# Editing a nanobody against an SRPBCC family protein

The target is an SRPBCC family protein from Acidobacteriota.

Target sequence: MFRVRTLYNGQVEVKTSAERVREFFGDVRNFVELMPGVESITNEDGGVRRWSIRADLPFLNSMRATFAVRQTCNDSERIEWSPAENEKKNLLRYAATFKDRGSQVLISIEQRIELRRQHARELHMLAGLIGEERISHEMQKRVHEMMRTFLKRARTKLEGDE

Starting nanobody, numbered sequentially along its chain: QVQLVESGGGLAQAGGSLRLSCAASGRTSSIYVSAWFRQPPGKEREFVAAGNFALGLTYYADSVKGRFTISRDNAKNTVYLQMNSLKPEDTAVYYCAALVDNDRGDGELILYWGQGTQVTVSS

A model of the two together, with the target as the first chain:
């Protein structure tokens, strides 16, 4: 089993209403527009959404993966996405939590990605020579950059539209 | 910084052999993976062979497996591609490549390329 894993945790405070924040994070078009590397999010049967994501890694060229997910929580304080039932290779878990502080909302994000393959070459022809740890490290850096850029753009849009 | 210079290209007949060399200079002790790529006429660059010689690991494209061998002479900082049973479809510009550790302890690798050497295989 060859596994590439990333974890992102981040927070941002946004000077807007909780209602606007939840509407923003509930609309997948905002992720396509504002998150680098997200190429599309499409709907499938059974409430499944398929995210197509590209990450540019210097030693592996562009890597592309699709992540089939279902929304497992959507309430006033939290939105969650988890891997669809039959997804075994490209696992995306995402949670956004919203804490209303009156004139500001604290947004907390946790995201986990795991790419699983029986053999390293199924992920990339050079993956076995580079190894899980180095590839996960590079992917972790890319995910961190993508998420930081997304949250910066999200804050600008949410605060600038008021 | 690492510099890579290929040599050993030229003209061969089908069924023949050639050995390519890739001489490395600069921070050669930081080379983590050495590789060969090729660009056939009118086509995109494609993978040929790679080695992580500290770990004793090598990998080959299916089209060259059993015919080509990547190896290294540590004393000369030189990586070789031995090409046997050459075919006209092996005609390409061959590039040496290296993934080099930046030595910052963070696992980052930097990709360097040579300038290429022409291999032509006539039928």
């Amino acid at each position: 089993m060859f596994r590439v894993r990333t974890l992102y945790n981040g927070q941002v405070e946004v000077k807007t209403s909780a209602e606007r924040v939840r509407e923003f994070f509930g609309d997948v078009r905002n992720f396509v527009e504002l998150m680098p590397g997200v190429e599309s999010i499409t709907n499938e049967d059974g409430g499944v959404r398929r995210w197509s994501i590209r990450a540019d890694l210097p030693f592996l060229n562009s890597m592309r993966a699709t992540f089939a997910v279902r929304q497992t929580c959507n309430d006033s304080e939290r939105i969650e996405w988890s891997p669809a039932e039959n997804e075994k290779k490209n696992l995306l878990r995402y949670a956004a939590t919203f804490k209303d502080r009156g004139s500001q909302v604290l947004i907390s994000i946790e995201q986990r990605i795991e790419l699983r393959r029986q053999h390293a070459r199924e992920l990339h022809m050079l993956a076995g020579l580079i190894g899980e740890e180095r590839i996960s490290h590079e992917m972790q850096k890319r995910v961190h950059e993508m998420m930081r850029t997304f949250l910066k753009r999200a804050r600008t849009k949410l605060e600038g539209d008021e | 910084q690492v510099q890579l210079v290929e040599s050993g290209g030229g003209l061969a007949q089908a069924g023949g052999s050639l050995r390519l060399s890739c001489a490395a200079s600069g921070r050669t002790s930081s080379i983590y993976v050495s590789a060969w790529f090729r660009q056939p006429p009118g086509k995109e660059r494609e993978f040929v062979a790679a080695g992580n010689f500290a770990l004793g690991l090598t990998y080959y494209a299916d089209s060259v497996k059993g015919r080509f061998t990547i190896s290294r002479d540590n004393a000369k900082n030189t990586v070789y591609l031995q090409m046997n049973s050459l075919k006209p479809e092996d005609t390409a510009v061959y590039y040496c490549a290296a993934l080099v550790d930046n030595d910052r302890g963070d696992g980052e690798l930097i990709l360097y390329w040579g300038q290429g050497t022409q291999v032509t295989v006539s039928s």

All structures and binding outcomes here are computed predictions, and none comes from an assay.

## The Pro58–Phe59 loop and the region around Arg134

The first step, Leu111→Asp in the binder's CDR3, is predicted to boost binding. Leucine only grazes the target's Pro58, whereas aspartate rests against both Pro58 and Phe59. The binder's Leu99 also reaches Pro58, and its Trp113 meets Phe59. The new charge forms no salt bridge, so the benefit may come from a closer fit around this nonpolar loop. This design becomes the reference, against which further edits are made and judged.

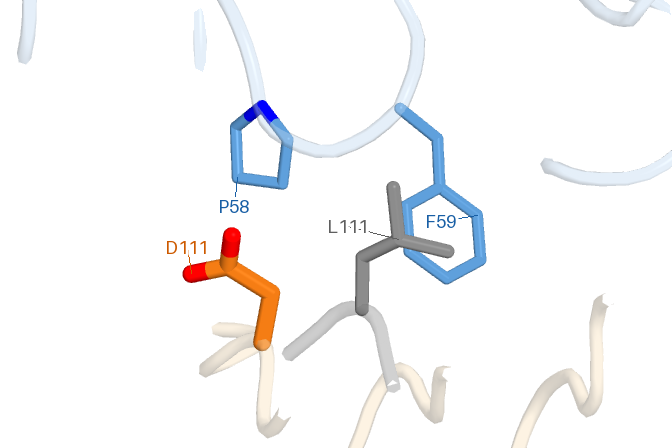
Leu111→Asp beside Pro58 and Phe59, with the old side chain gray, the new one orange and target residues blue. Throughout, dashed lines are the polar contacts of just the one model drawn; the description keeps to bonds found in a majority of the models.

Tyr32→Lys in CDR1, combined with Asp101→Ile in CDR3, is expected to reduce affinity. Tyrosine hydrogen-bonds to the backbone of the target's Ile130 and lies against Ile130 and Arg134; lysine keeps only the packing on Ile130. Isoleucine touches Arg134 but cannot replace aspartate's salt bridge to it. Either loss could outweigh the contacts gained elsewhere, and the reference stands.

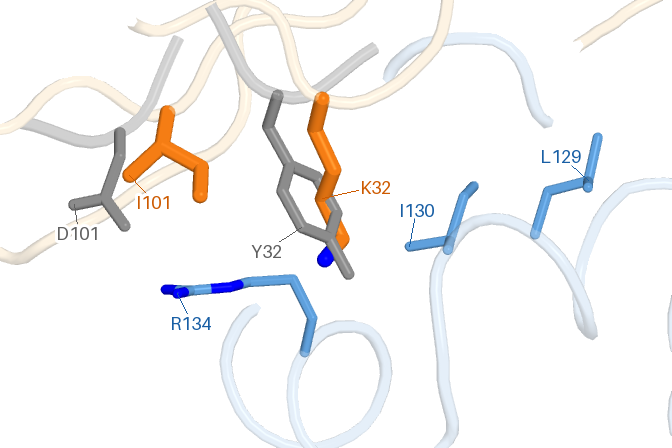
Tyr32→Lys and Asp101→Ile, with the target's Leu129, Ile130 and Arg134.

Tyr32→Asp with Asp106→Gln in CDR3 scores far below the reference. Asp32 forms a salt bridge with the target's Arg134 but gives up tyrosine's hold on Ile130. Gln106 keeps a backbone hydrogen bond to the target's His137 without packing against it, and the binder's Glu108 loses its salt bridge to Lys141. The new charge pair apparently cannot make up for these losses.

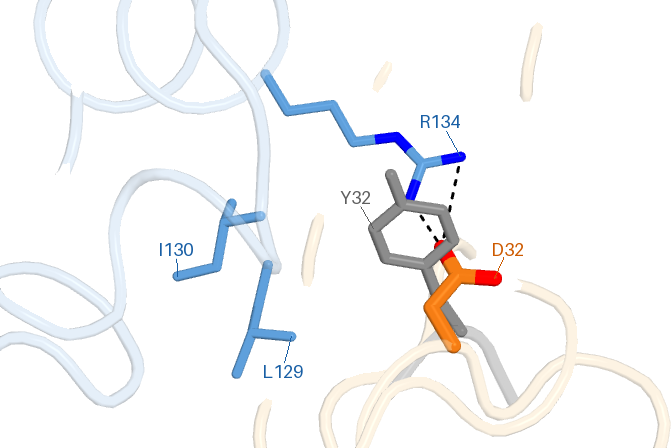
Tyr32→Asp, with the target's Leu129, Ile130 and Arg134.

## CDR2 and the patch around Leu129

Leu57→Thr in CDR2 and Ala97→Ile in CDR3 together bring a large predicted loss. In the reference, Leu57 just brushes the target's Gly128 and Leu129, while Ala97 sits against its Phe59. The variant cannot be placed reliably on the target, so there are no new contacts to read. Isoleucine may crowd Phe59, but this step cannot separate the two edits.

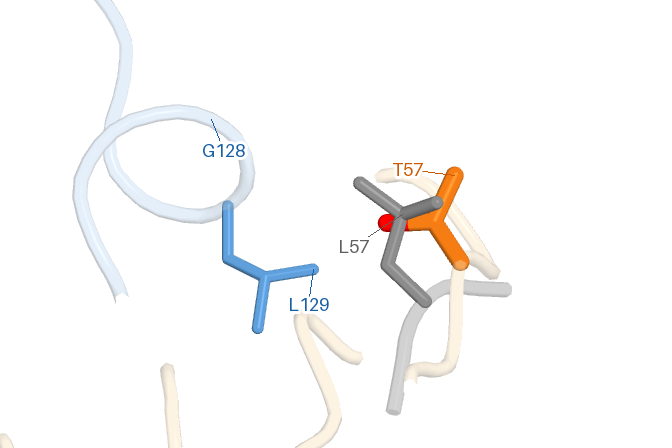
Leu57→Thr, with the target's Gly128 and Leu129.

Leu57→Trp paired with Asp106→Ser is predicted to diminish binding. The large indole ring packs against the target's Gly128 and Leu129 more fully than leucine does. Serine keeps the backbone hydrogen bond to His137 but loses the packing there, and the binder's Gly107 loses its backbone bond to Arg134. Loosening in CDR3 may outweigh the added CDR2 contact. The reference still carries only Leu111→Asp.

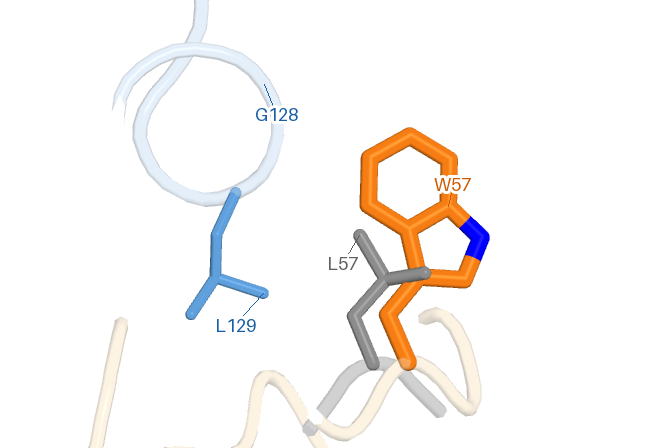
Leu57→Trp, with the target's Gly128 and Leu129.

Asn52→Arg and Tyr59→Met, both in CDR2, are predicted to stabilize the complex. Asparagine simply leans on the target's Leu129; arginine does so too and adds hydrogen bonds to the backbone of Leu129 and Ile130. Its long side chain can offer nonpolar surface along the stem and hydrogen-bond donors at the tip. Methionine keeps tyrosine's contacts with Leu126 and Leu129 but not Met125. The new bonds are a plausible cause, though neither edit is tested alone. Both enter the reference.

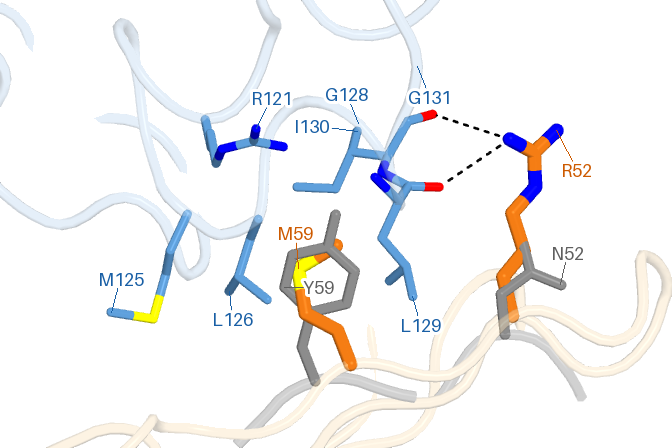
Asn52→Arg and Tyr59→Met, with target residues including Met125, Leu126, Leu129 and Ile130.

Met59→Val leaves predicted binding essentially unchanged. Valine touches the same target leucines, Leu126 and Leu129, although the binder's Gly107 loses a backbone hydrogen bond to His137. This position seems to accept nonpolar side chains of different lengths. The reference keeps methionine.

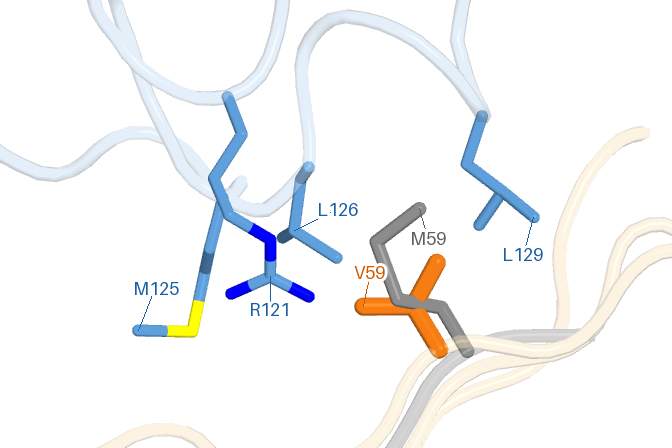
Met59→Val, with the target's Arg121, Met125, Leu126 and Leu129.

Tyr32→Glu with the reversion Met59→Tyr is expected to reduce affinity sharply. Tyr59 covers the same target leucines as methionine. Glu32, like aspartate before it, trades the Ile130 contacts for a salt bridge with Arg134, and the binder's Arg52 now lies near that same positive target residue. Losing the Ile130 contacts and bringing like charges together could both be costly, though the reversion may contribute.

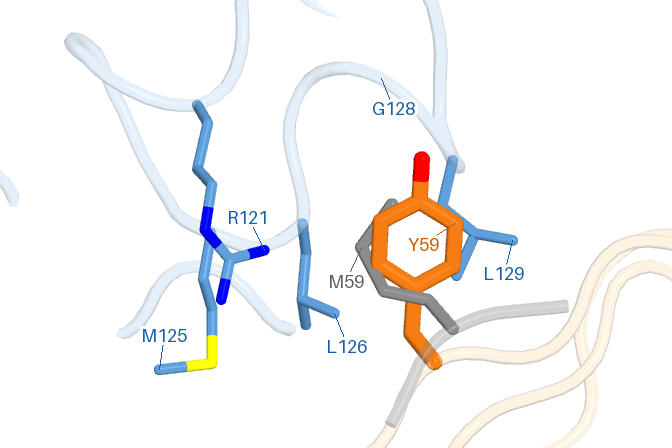
Met59→Tyr, with target residues including Met125, Leu126 and Leu129.

## Between Phe59 and Leu129

Val33→Tyr in CDR1 plus Ala50→Phe in CDR2 scores far below the reference. Valine touches both Phe59 and Leu129 of the target, and alanine lies just within reach of Leu126 and Leu129. No dependable binding geometry emerges for the variant. The aromatic rings may need more room than this part of the interface offers.

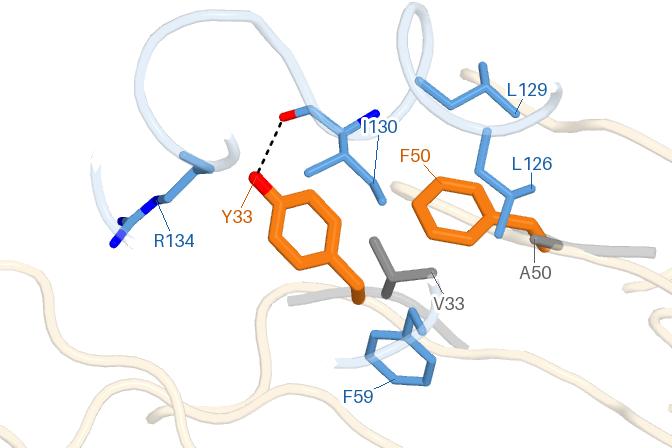
Val33→Tyr and Ala50→Phe, with target residues including Phe59, Leu126 and Leu129.

Ala50→Met on its own is predicted to diminish binding greatly. Methionine reaches the target's Phe59, Leu126 and Leu129, well beyond alanine's light touch, while the binder's Leu99 loses Pro58. The contacts alone hardly explain so large a drop. A longer side chain may wedge the surfaces out of their preferred fit, so more contact need not mean a better design.

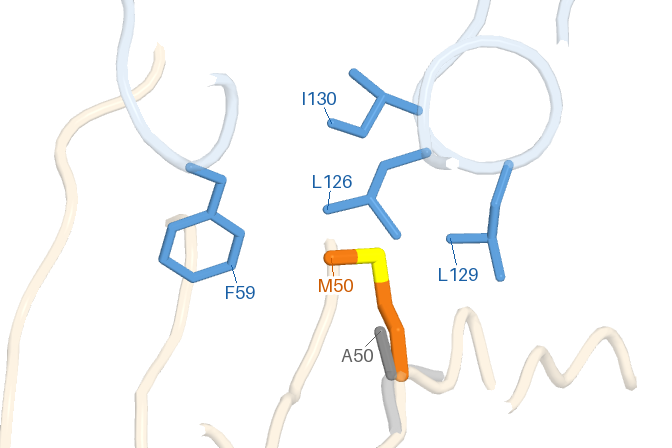
Ala50→Met, with the target's Phe59, Leu126, Leu129 and Ile130.

## The helical face from Leu129 to Glu138 and its surroundings

Arg52→Ile together with Leu109→Arg in CDR3 is predicted to destabilize the complex severely. In the reference, Arg52 bonds to the target's backbone, while Leu109 packs against Arg134 and Glu138 and makes a backbone hydrogen bond to Glu138. The variant's placement is too uncertain to interpret. Isoleucine's side chain cannot donate hydrogen bonds, which is one possible cause.

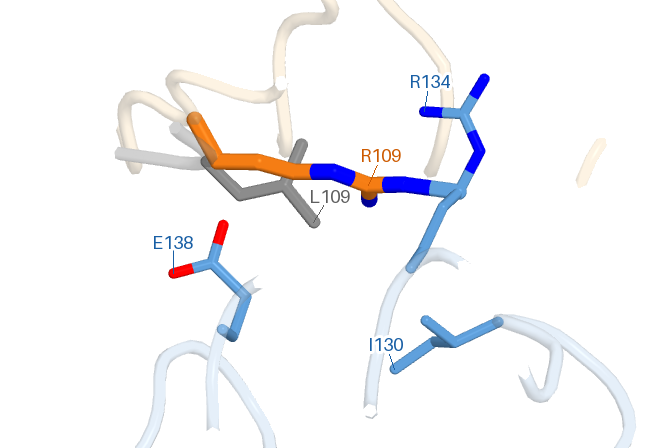
Leu109→Arg, with the target's Ile130, Arg134 and Glu138.

Tyr32→Met with Gly105→Trp in CDR3 gives a predicted loss. Methionine stays against the target's Ile130 but lacks tyrosine's hydrogen bond and its contact with Arg134. Position 105 makes no consistent target contact either way, although replacing glycine could restrict the loop, and the binder's Gly107 does lose its bond to Arg134. Every design lacking Tyr32 so far falls behind, but each also carries a second edit.

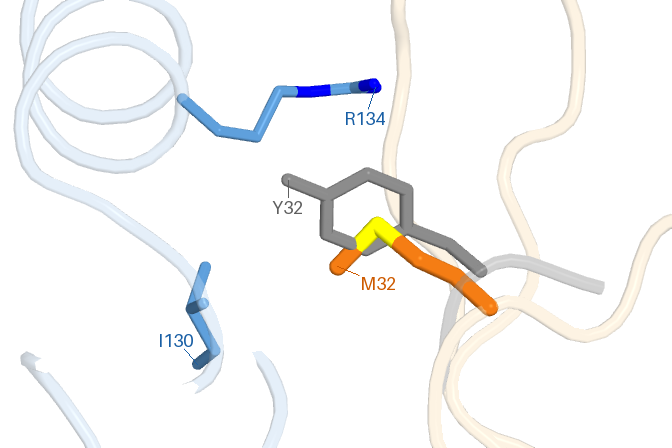
Tyr32→Met, with the target's Ile130 and Arg134.

The reversion Arg52→Asn with Leu109→Ile is expected to reduce affinity markedly. Again the variant has no trustworthy position on the target. Asparagine makes no bonds to the Leu129–Ile130 backbone in the starting design, and isoleucine branches closer to the main chain than leucine, which could alter the fit near Arg134 and Glu138. Both large losses involving position 109 also remove Arg52, so their causes stay entangled.

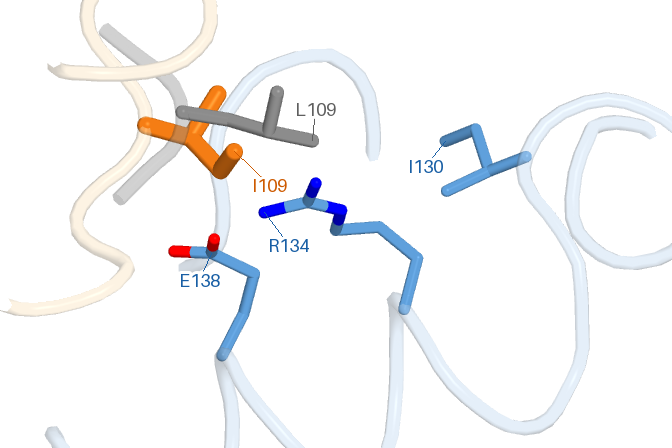
Leu109→Ile laid onto the reference pose, with the target's Ile130, Arg134 and Glu138.

Leu55→Arg in CDR2 with Leu109→Lys is expected to enhance affinity. Position 55 has no lasting target contact before or after, and lysine gives up leucine's contacts with Arg134 and Glu138. The interface shifts instead: the binder's Ala50 settles against Leu129, its Met59 moves from Leu129 to Met125, and its Glu108 gains a backbone hydrogen bond to Lys141. Packing of Tyr32 on the target's Arg134 and Leu99 on its Pro58 is lost. These changes do not clearly explain the gain, but they suggest Leu109 is dispensable. Both edits join the reference.

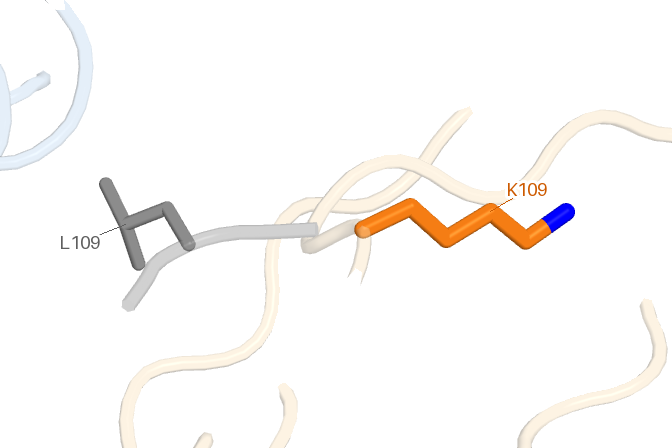
Leu109→Lys, with the earlier binder laid onto the variant's pose and no target residue near enough to draw.

Ala50→Trp produces a large predicted loss. Alanine now fits against the target's Leu129, and with tryptophan no credible complex is found. Together with the methionine and phenylalanine variants, this suggests that position 50 has little space to spare.

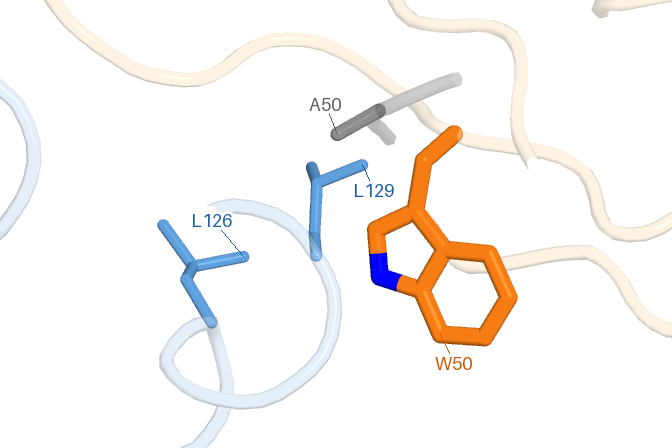
Ala50→Trp, with the target's Leu126 and Leu129.

## The whole interface

The best design carries Asn52→Arg, Leu55→Arg, Tyr59→Met, Leu109→Lys and Leu111→Asp. It scores far above the start, and its interface is predicted with confidence.

Final sequence: QVQLVESGGGLAQAGGSLRLSCAASGRTSSIYVSAWFRQPPGKEREFVAAGRFARGLTMYADSVKGRFTISRDNAKNTVYLQMNSLKPEDTAVYYCAALVDNDRGDGEKIDYWGQGTQVTVSS

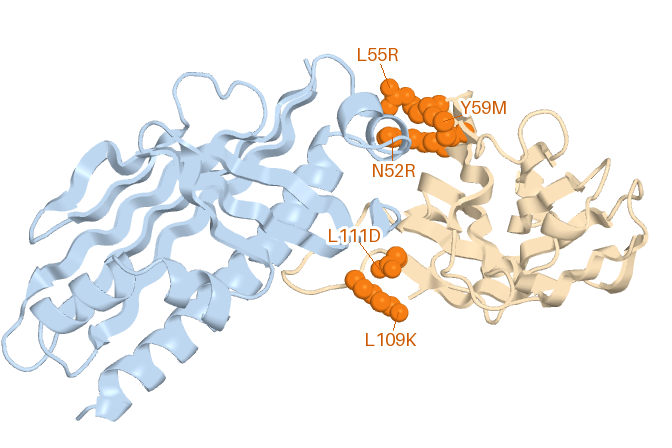
The final complex, with the target pale blue, the binder pale orange and side chains that differ from the start as orange spheres.

The predictions favor a closely fitted, mostly nonpolar surface. The binder's Val33, Ala35, Phe37, Ala97, Leu99 and Trp113 surround the target's Phe59, while Ile110 and Asp111 meet Pro58, with aspartate preferred to leucine at 111. The binder's Phe47 and Met59 cover the target's Met125 and Leu126, and its Val33, Ala50 and Arg52 cover Leu129. Binder position 50 favors a small side chain, while 59 accepted either methionine or valine when compared directly.

Along the target's helix, the predictions favor side chains that can hydrogen-bond to its backbone: Tyr32 to Ile130 and Arg52 to Leu129, though neither is tested in isolation. Farther along, the binder's Ile110 lies against Arg134 and Glu138, and its Glu108 makes a backbone bond to Lys141. The predictions argue most clearly against bulk at binder position 50 and, more tentatively, against enlarging Val33 or Ala97, removing Arg52, or trading Tyr32 for a salt bridge to the target's Arg134.